# Fitting a minibinder to a trehalose-6-phosphate phosphatase-related protein

A phenylalanine sits on a strand of the trehalose-6-phosphate phosphatase-related protein from Thermoplasma acidophilum, with polar loops and a partly hydrophobic helix nearby. This surface is the target for a 63-residue, three-helix minibinder.

Target sequence: MIFLDYDGTLVPIIMNPEESYADAGLLSLISDLKERFDTYIVTGRSPEEISRFLPLDINMICYHGACSKINGQIVYNNGSDRFLGVFDRIYEDTRSWVSDFPGLRIYRKNLAVLYHLGLMGADMKPKLRSRIEEIARIFGVETYYGKMIIELRVPGVNKGSAIRSVRGERPAIIAGDDATDEAAFEANDDALTIKVGEGETHAKFHVADYIEMRKILKFIEMLGVQKKQ

Starting binder: KKEYVRQNKEKDKKKYGDLGEEQVEKWAEFVDIIADDDNSDAEMARATKLFGEIIQLNKEISK

Every structure and binding change here is computed rather than measured.

In the starting model, binder Q23, W27 and I54 surround that phenylalanine, target F205. Binder F30, I34, M44, A47 and F51 gather around F219 on the target helix, while binder helix 1 follows the target from E198 to H206.

Each variant is compared with its parent, the best design so far. All substitutions are in the binder, and residues numbered above 63 always belong to the target.

## Y4R and N8Y

Taken together, Y4R and N8Y are predicted to strongly disfavor binding. In helix 1, Y4 rests against E198 and H206, while N8 only grazes the target. The variant docks differently, leaving R4 without a steady partner and Y8 against V225, so the change goes well beyond local packing.

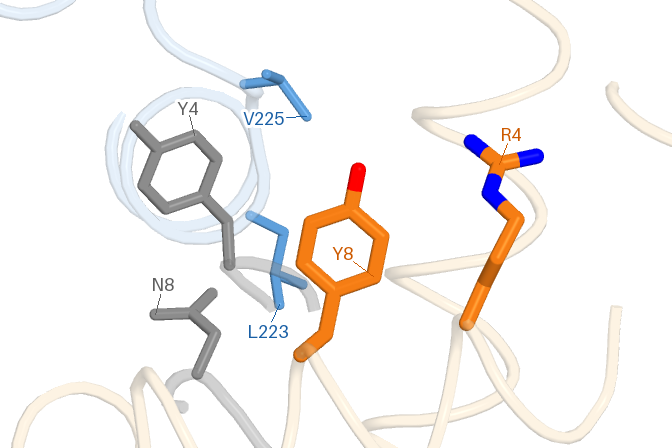
Y4R and N8Y near target L223 and V225, with the parent overlaid on the new pose; old side chains are gray, new ones orange and target residues blue. Dashes in these pictures mark polar contacts in a single prediction; the text follows the consensus of the predictions, so the two can differ.

## D12L, Q23F and W27F

This variant looks like a worse binder than the parent in the model. L12 and F23 add contacts around K204, but F27 loses the tryptophan's contacts with V207 and I216. Lacking a ring NH, it also drops the hydrogen bond to the H206 backbone. These losses may outweigh the gains.

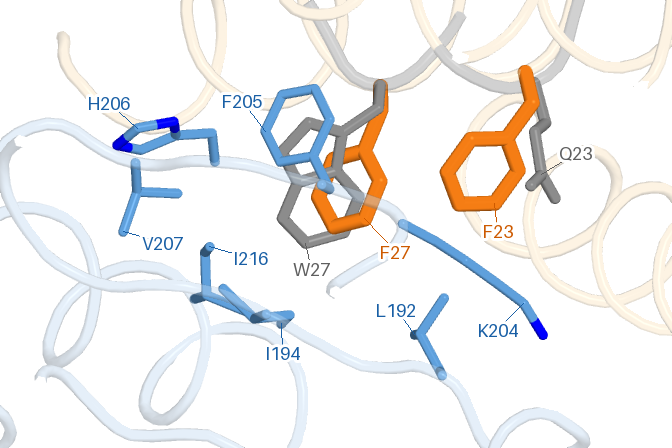
W27F and Q23F among target L192, I194, K204, F205, H206, V207 and I216.

## D37Y and I54Y

The binder with D37Y and I54Y is a far weaker predicted hit than the parent. Bulky tyrosines replace both a salt bridge to K215 and a compact hydrophobic contact with F205. The model cannot place this variant reliably, so the cause remains uncertain.

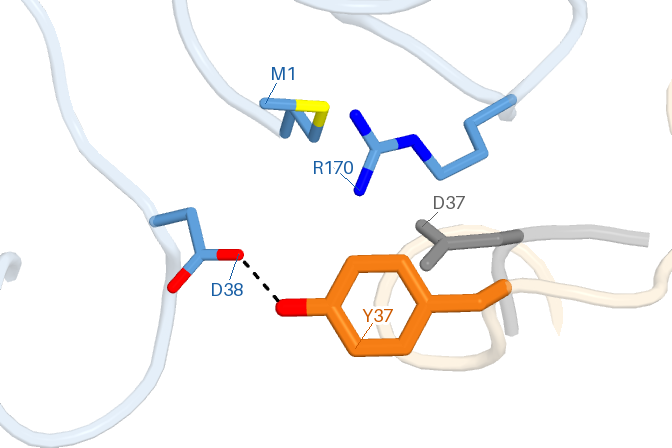
D37Y with target M1, D38 and R170, the parent overlaid on the new pose.

## Q23Y and F30L

As a pair, Q23Y and F30L are predicted to disfavor binding. On helix 2, Y23 keeps F205 and adds K204, but L30 touches only F219, where phenylalanine spans I216 as well. Thinner coverage of the target helix is one plausible cost.

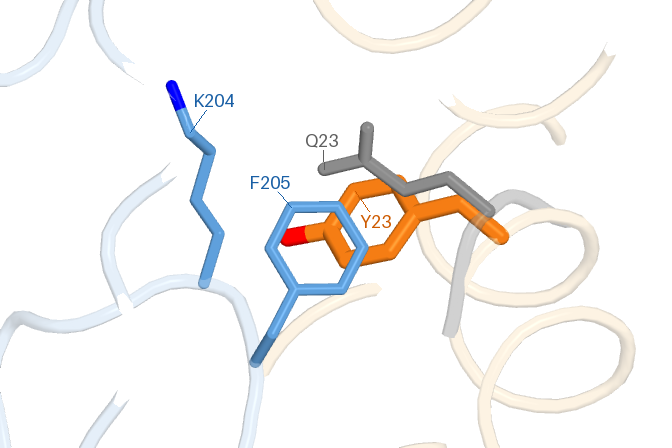
Q23Y beside target K204 and F205.

## K11Y and W27L

The K11Y, W27L variant is modelled as a much worse binder than the parent. K11 and W27 donate hydrogen bonds to the backbones of A203 and H206, respectively, and W27 covers a broad hydrophobic patch. No dependable pose emerges, perhaps partly because leucine offers neither the ring's area nor its donor.

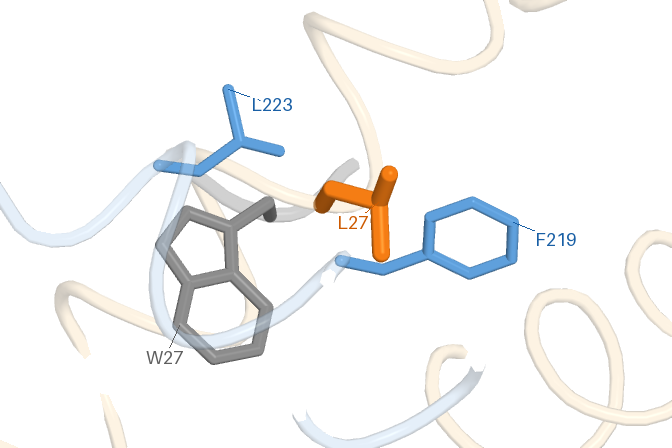
W27L with target F219 and L223, the parent overlaid on the new pose.

## A35V and S62H

With A35V and S62H, the binder is a stronger predicted hit, and both substitutions carry forward. At the end of helix 3, S62 reaches only D190. The larger H62 lies against D189, D190 and K204, hydrogen bonding to K204 and the D189 backbone. V35 keeps alanine's contacts with E212 and the K215 backbone. The new contacts are at position 62, though neither substitution is tested alone.

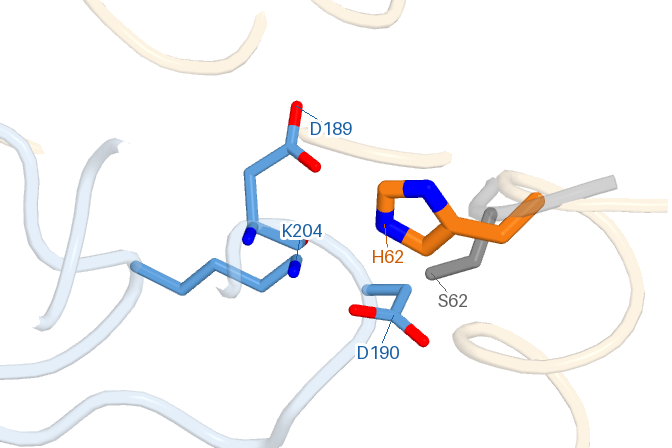
S62H beside target D189, D190 and K204.

## I34V and D36N

Together, I34V and D36N appear binding-neutral in the model, and the parent stays. The shorter V34 loses K215 but retains I216 and F219, which may be the contacts that matter more. Loop position 36 has no steady partner before or after.

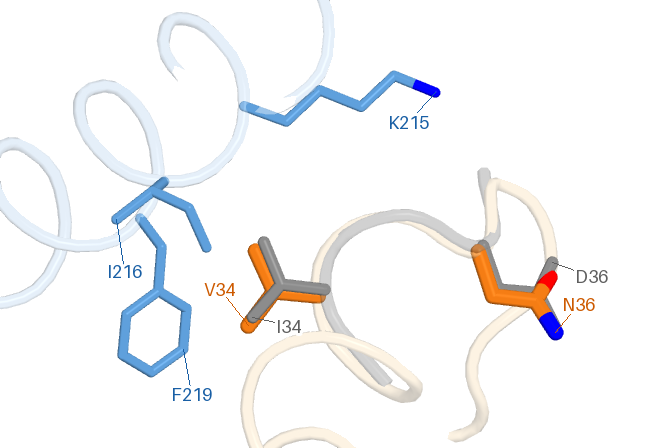
I34V and D36N with target K215, I216 and F219.

## T48Y and I54F

This helix 3 variant looks like a far worse binder than the parent in the prediction. Y48 extends from L223 to F219 and Q226, yet F54 hardly reaches F205, where isoleucine sits snugly. N58 also loses its hydrogen bond to K204. The larger rings may keep the helix from seating properly.

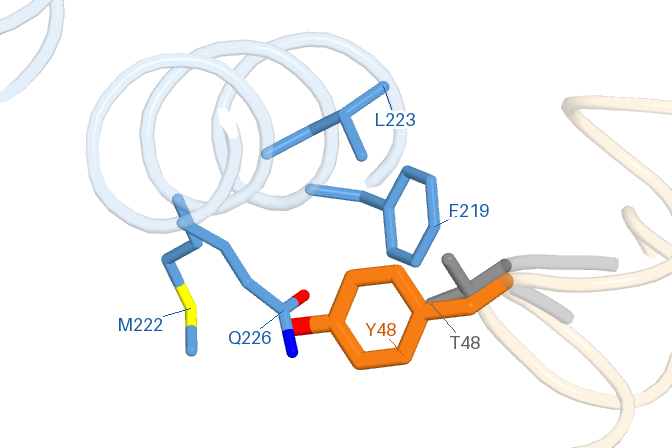
T48Y beside target F219, M222, L223 and Q226.

## Y4R and Q23R

The binder carrying Y4R and Q23R is a weaker computed hit than the parent. R4 keeps tyrosine's partners, adding a salt bridge to E198 and a hydrogen bond to H206. R23 still touches F205 but brings a positive charge close to K204, a repulsion that may outweigh those additions.

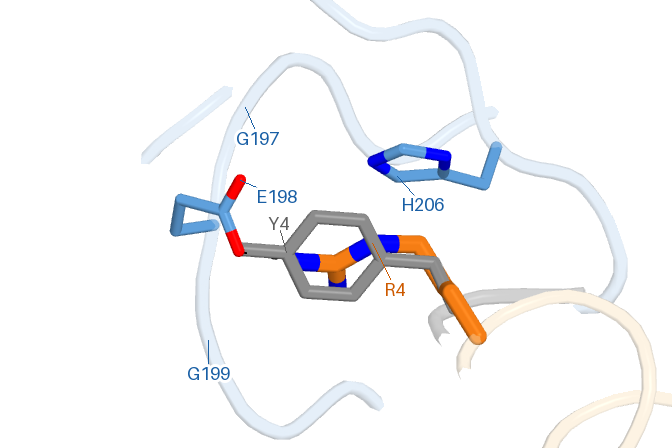
Y4R near target G197, E198, G199 and H206.

## Y4S, K11L and I34M

In combination, these substitutions are expected to disfavor binding. The small S4 lets go of E198 and H206, L11 cannot make lysine's hydrogen bond to the A203 backbone, and M34 loses K215. All three give something up, so the cost may be shared.

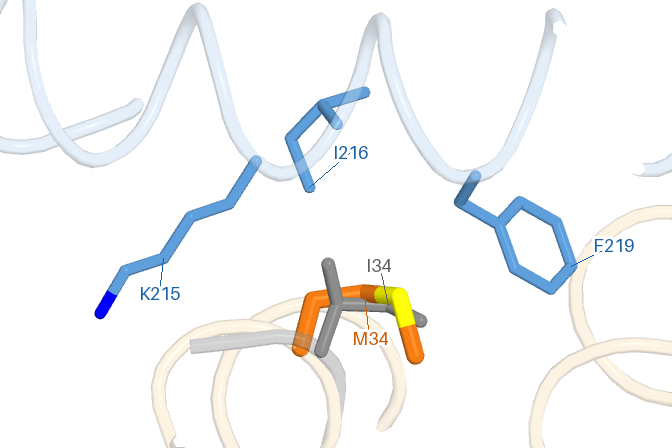
I34M beside target K215, I216 and F219.

## K11Q, Q23F and I34L

This variant is predicted to bind far worse than the parent. Q11 loses the bond to the A203 backbone and only brushes the loop, F23 adds K204, and L34 drops K215. Elsewhere, F30 leaves I216 and T48 leaves L223, suggesting a looser fit along the target helix.

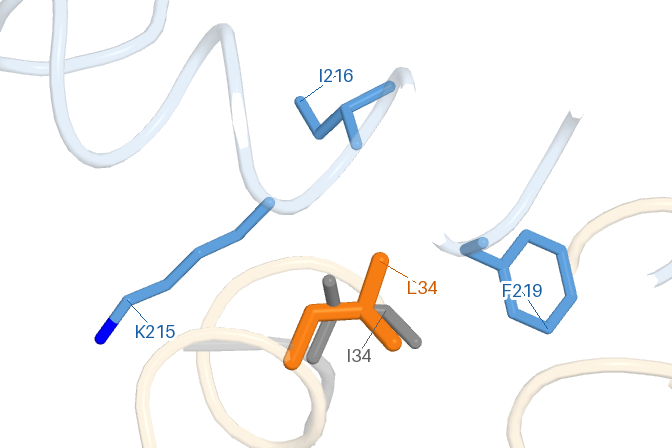
I34L beside target K215, I216 and F219.

## Y4H and A47L

The binder with Y4H and A47L is a comparable predicted hit, so the parent is retained. H4 keeps a ring against E198 and H206, and L47 meets F219 as alanine does. Added packing by W27 may offset the polar links to K215 that V35 and D37 lose.

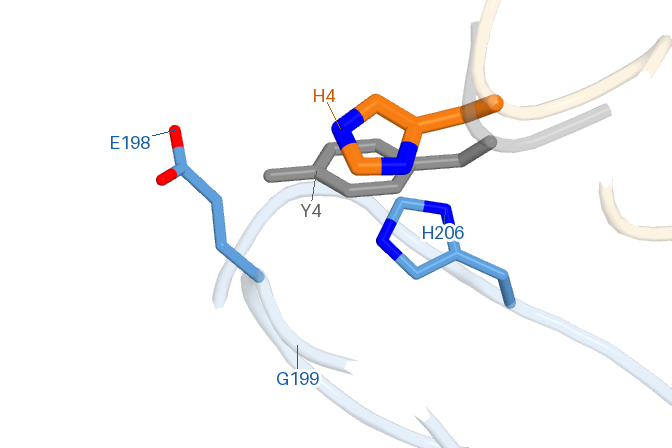
Y4H near target E198, G199 and H206.

## A47L and F51V

Taken together, A47L and F51V are computed to disfavor binding. L47 again touches F219. F51 spans F219, I220 and L223, whereas the smaller valine misses I220. Since A47L is tolerated alongside Y4H, losing the ring at 51 is the likelier cause.

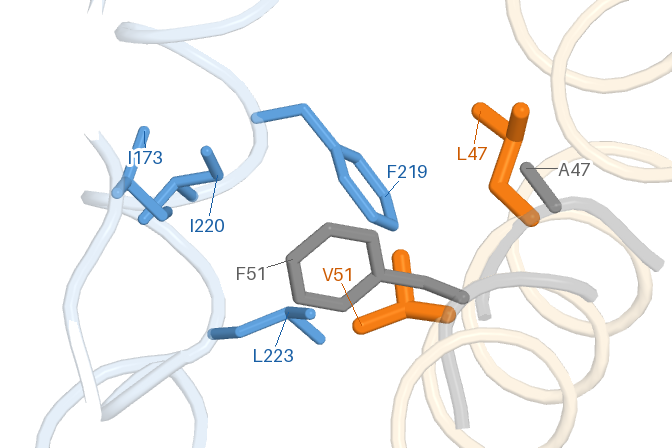
F51V and A47L with target I173, F219, I220 and L223.

## K1R and W27N

The K1R, W27N variant looks like a much worse binder in the model. Arginine preserves the charge with which K1 pairs with E212, but small, polar asparagine is a poor match for the I194 and F205 surface under W27. With no reliable pose, that explanation rests on chemistry alone.

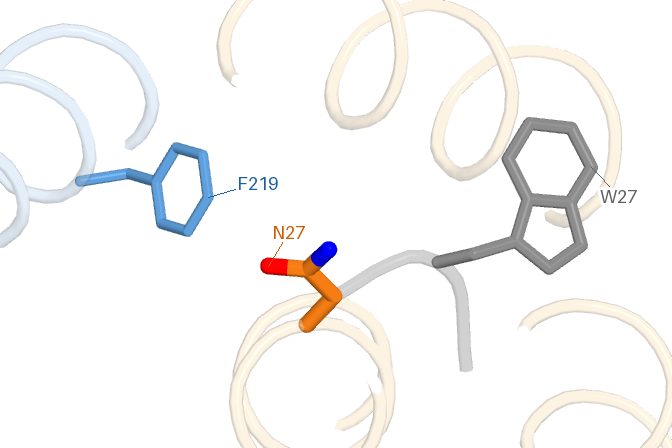
W27N with target F219, the parent overlaid on the new pose.

## K11M, D12N and Q23M

This binder is a slightly stronger predicted hit and becomes the parent. M11 trades T201 and the A203 backbone bond for contact with H202. N12 hydrogen bonds to the K204 backbone, which aspartate scarcely reaches, and M23 covers K204 as well as F205. Asparagine's amide can donate a hydrogen bond where aspartate cannot, which may suit this loop, but the three effects are not separated.

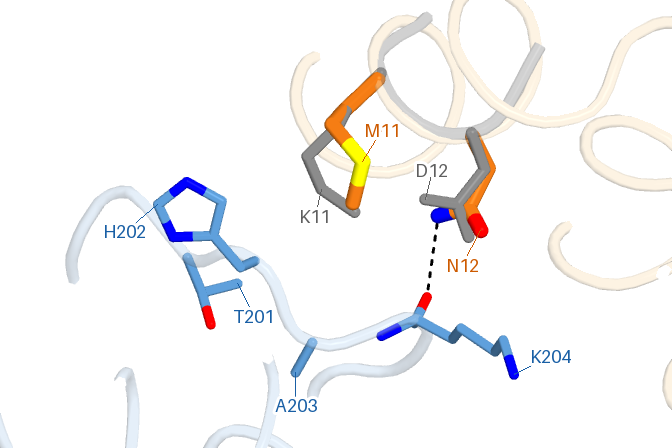
K11M and D12N along target T201, H202, A203 and K204.

## Y4R and W27F

As a pair, Y4R and W27F are predicted to be binding-neutral, and neither is kept. F27 holds F205 and exchanges I194 for V207 and I216, but loses the hydrogen bond to the H206 backbone. R4 leaves E198 and bonds to that residue's backbone instead, possibly compensating.

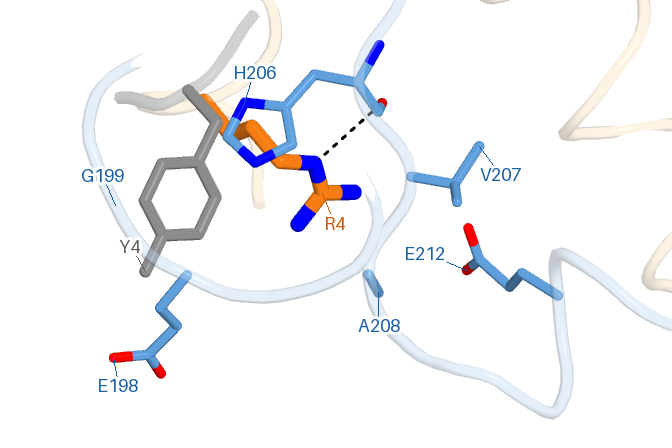
Y4R with target E198, H206, V207 and A208.

## Y4R, N12D and I34V

This variant is modelled as a worse binder than the parent. R4 leaves E198 and H206 for a salt bridge with E212, while V34 keeps all of isoleucine's partners. D12 touches K204 without the backbone hydrogen bond, and N8 loses its own backbone bonds, pointing to a poorer grip on the loop.

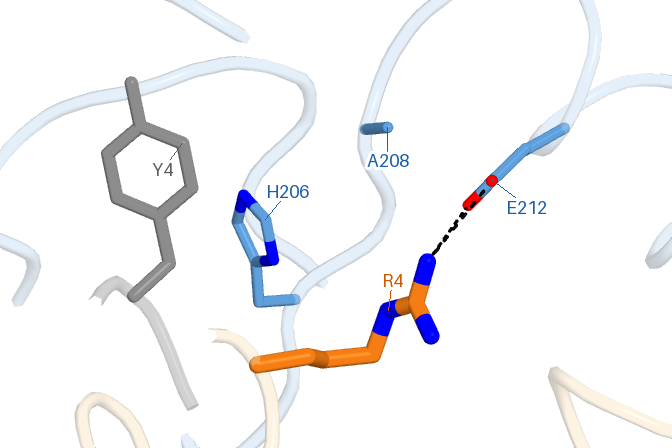
Y4R with target H206, A208 and E212, the parent overlaid on the new pose.

## Y4K and I34K

With Y4K and I34K, the binder is a weaker predicted hit than the parent. K4 stays on H206 and forms a salt bridge with E198. K34, however, gives up I216 and F219, probably because a charged side chain suits that hydrophobic patch poorly.

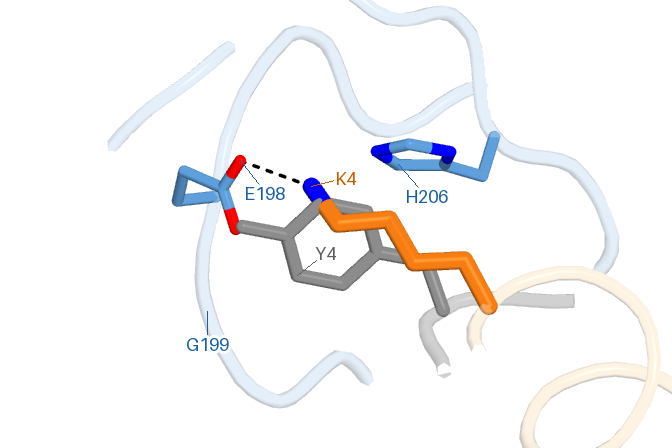
Y4K near target E198, G199 and H206.

## Y4R and N8Y

On this parent, Y4R and N8Y are predicted to slightly favor binding, and both are kept. R4 forms a salt bridge with E198 while staying against H206. Y8 exchanges asparagine's bonds to the A203 and K204 backbones for broad packing on T201, K204, F205 and H206. The same pair fares far worse in the starting design, so context matters, perhaps through neighboring M11 and N12.

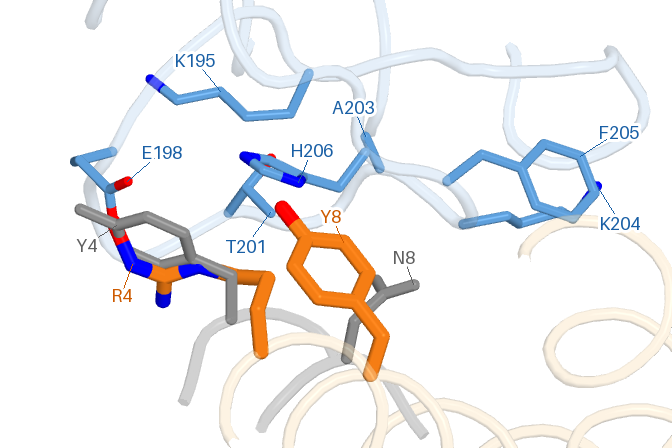
N8Y and Y4R with target E198, T201, K204, F205 and H206.

## The resulting design

The best design combines Y4R, N8Y, K11M, D12N, Q23M, A35V and S62H. It is predicted to bind far better than the start, and its interface is modelled with confidence.

Final sequence: KKERVRQYKEMNKKKYGDLGEEMVEKWAEFVDIIVDDDNSDAEMARATKLFGEIIQLNKEIHK

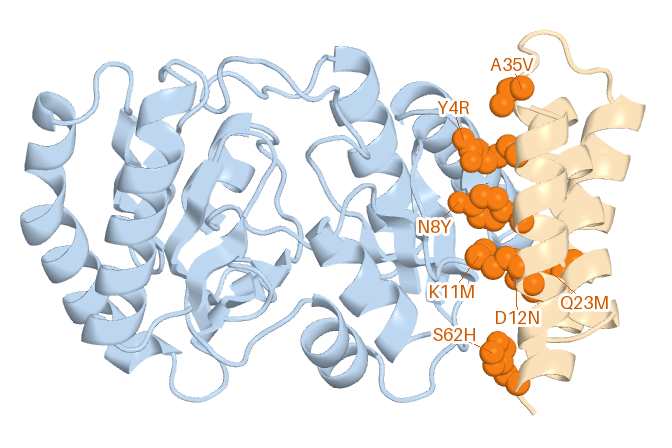
The final complex, with the target pale blue, the binder pale orange and side chains that differ from the start as orange spheres.

## What this target wants from a binder

The predictions favor a hydrophobic center over target F205 and F219. Binder position 27 suits an aromatic ring, with tryptophan also bonding to the H206 backbone and phenylalanine tolerated in one combination. Around it, the favored designs keep phenylalanines at 30 and 51, isoleucine at 54, and isoleucine or valine at 34. Methionine at 23 covers both K204 and F205.

At the rim, the model favors combinations that engage the target's loops: histidine at 62 near D189 and D190, asparagine at 12 for the K204 backbone, and, in a suitable background, arginine at 4 for E198 together with tyrosine at 8. V35 and D37 meet K215 on the target helix.

The predictions argue against nonaromatic residues at 27, smaller side chains at 30 or 51, bulky rings at 54, and positive charge at 23 or 34. Each warning comes from variants with several substitutions, so any change is best judged in the design that will carry it.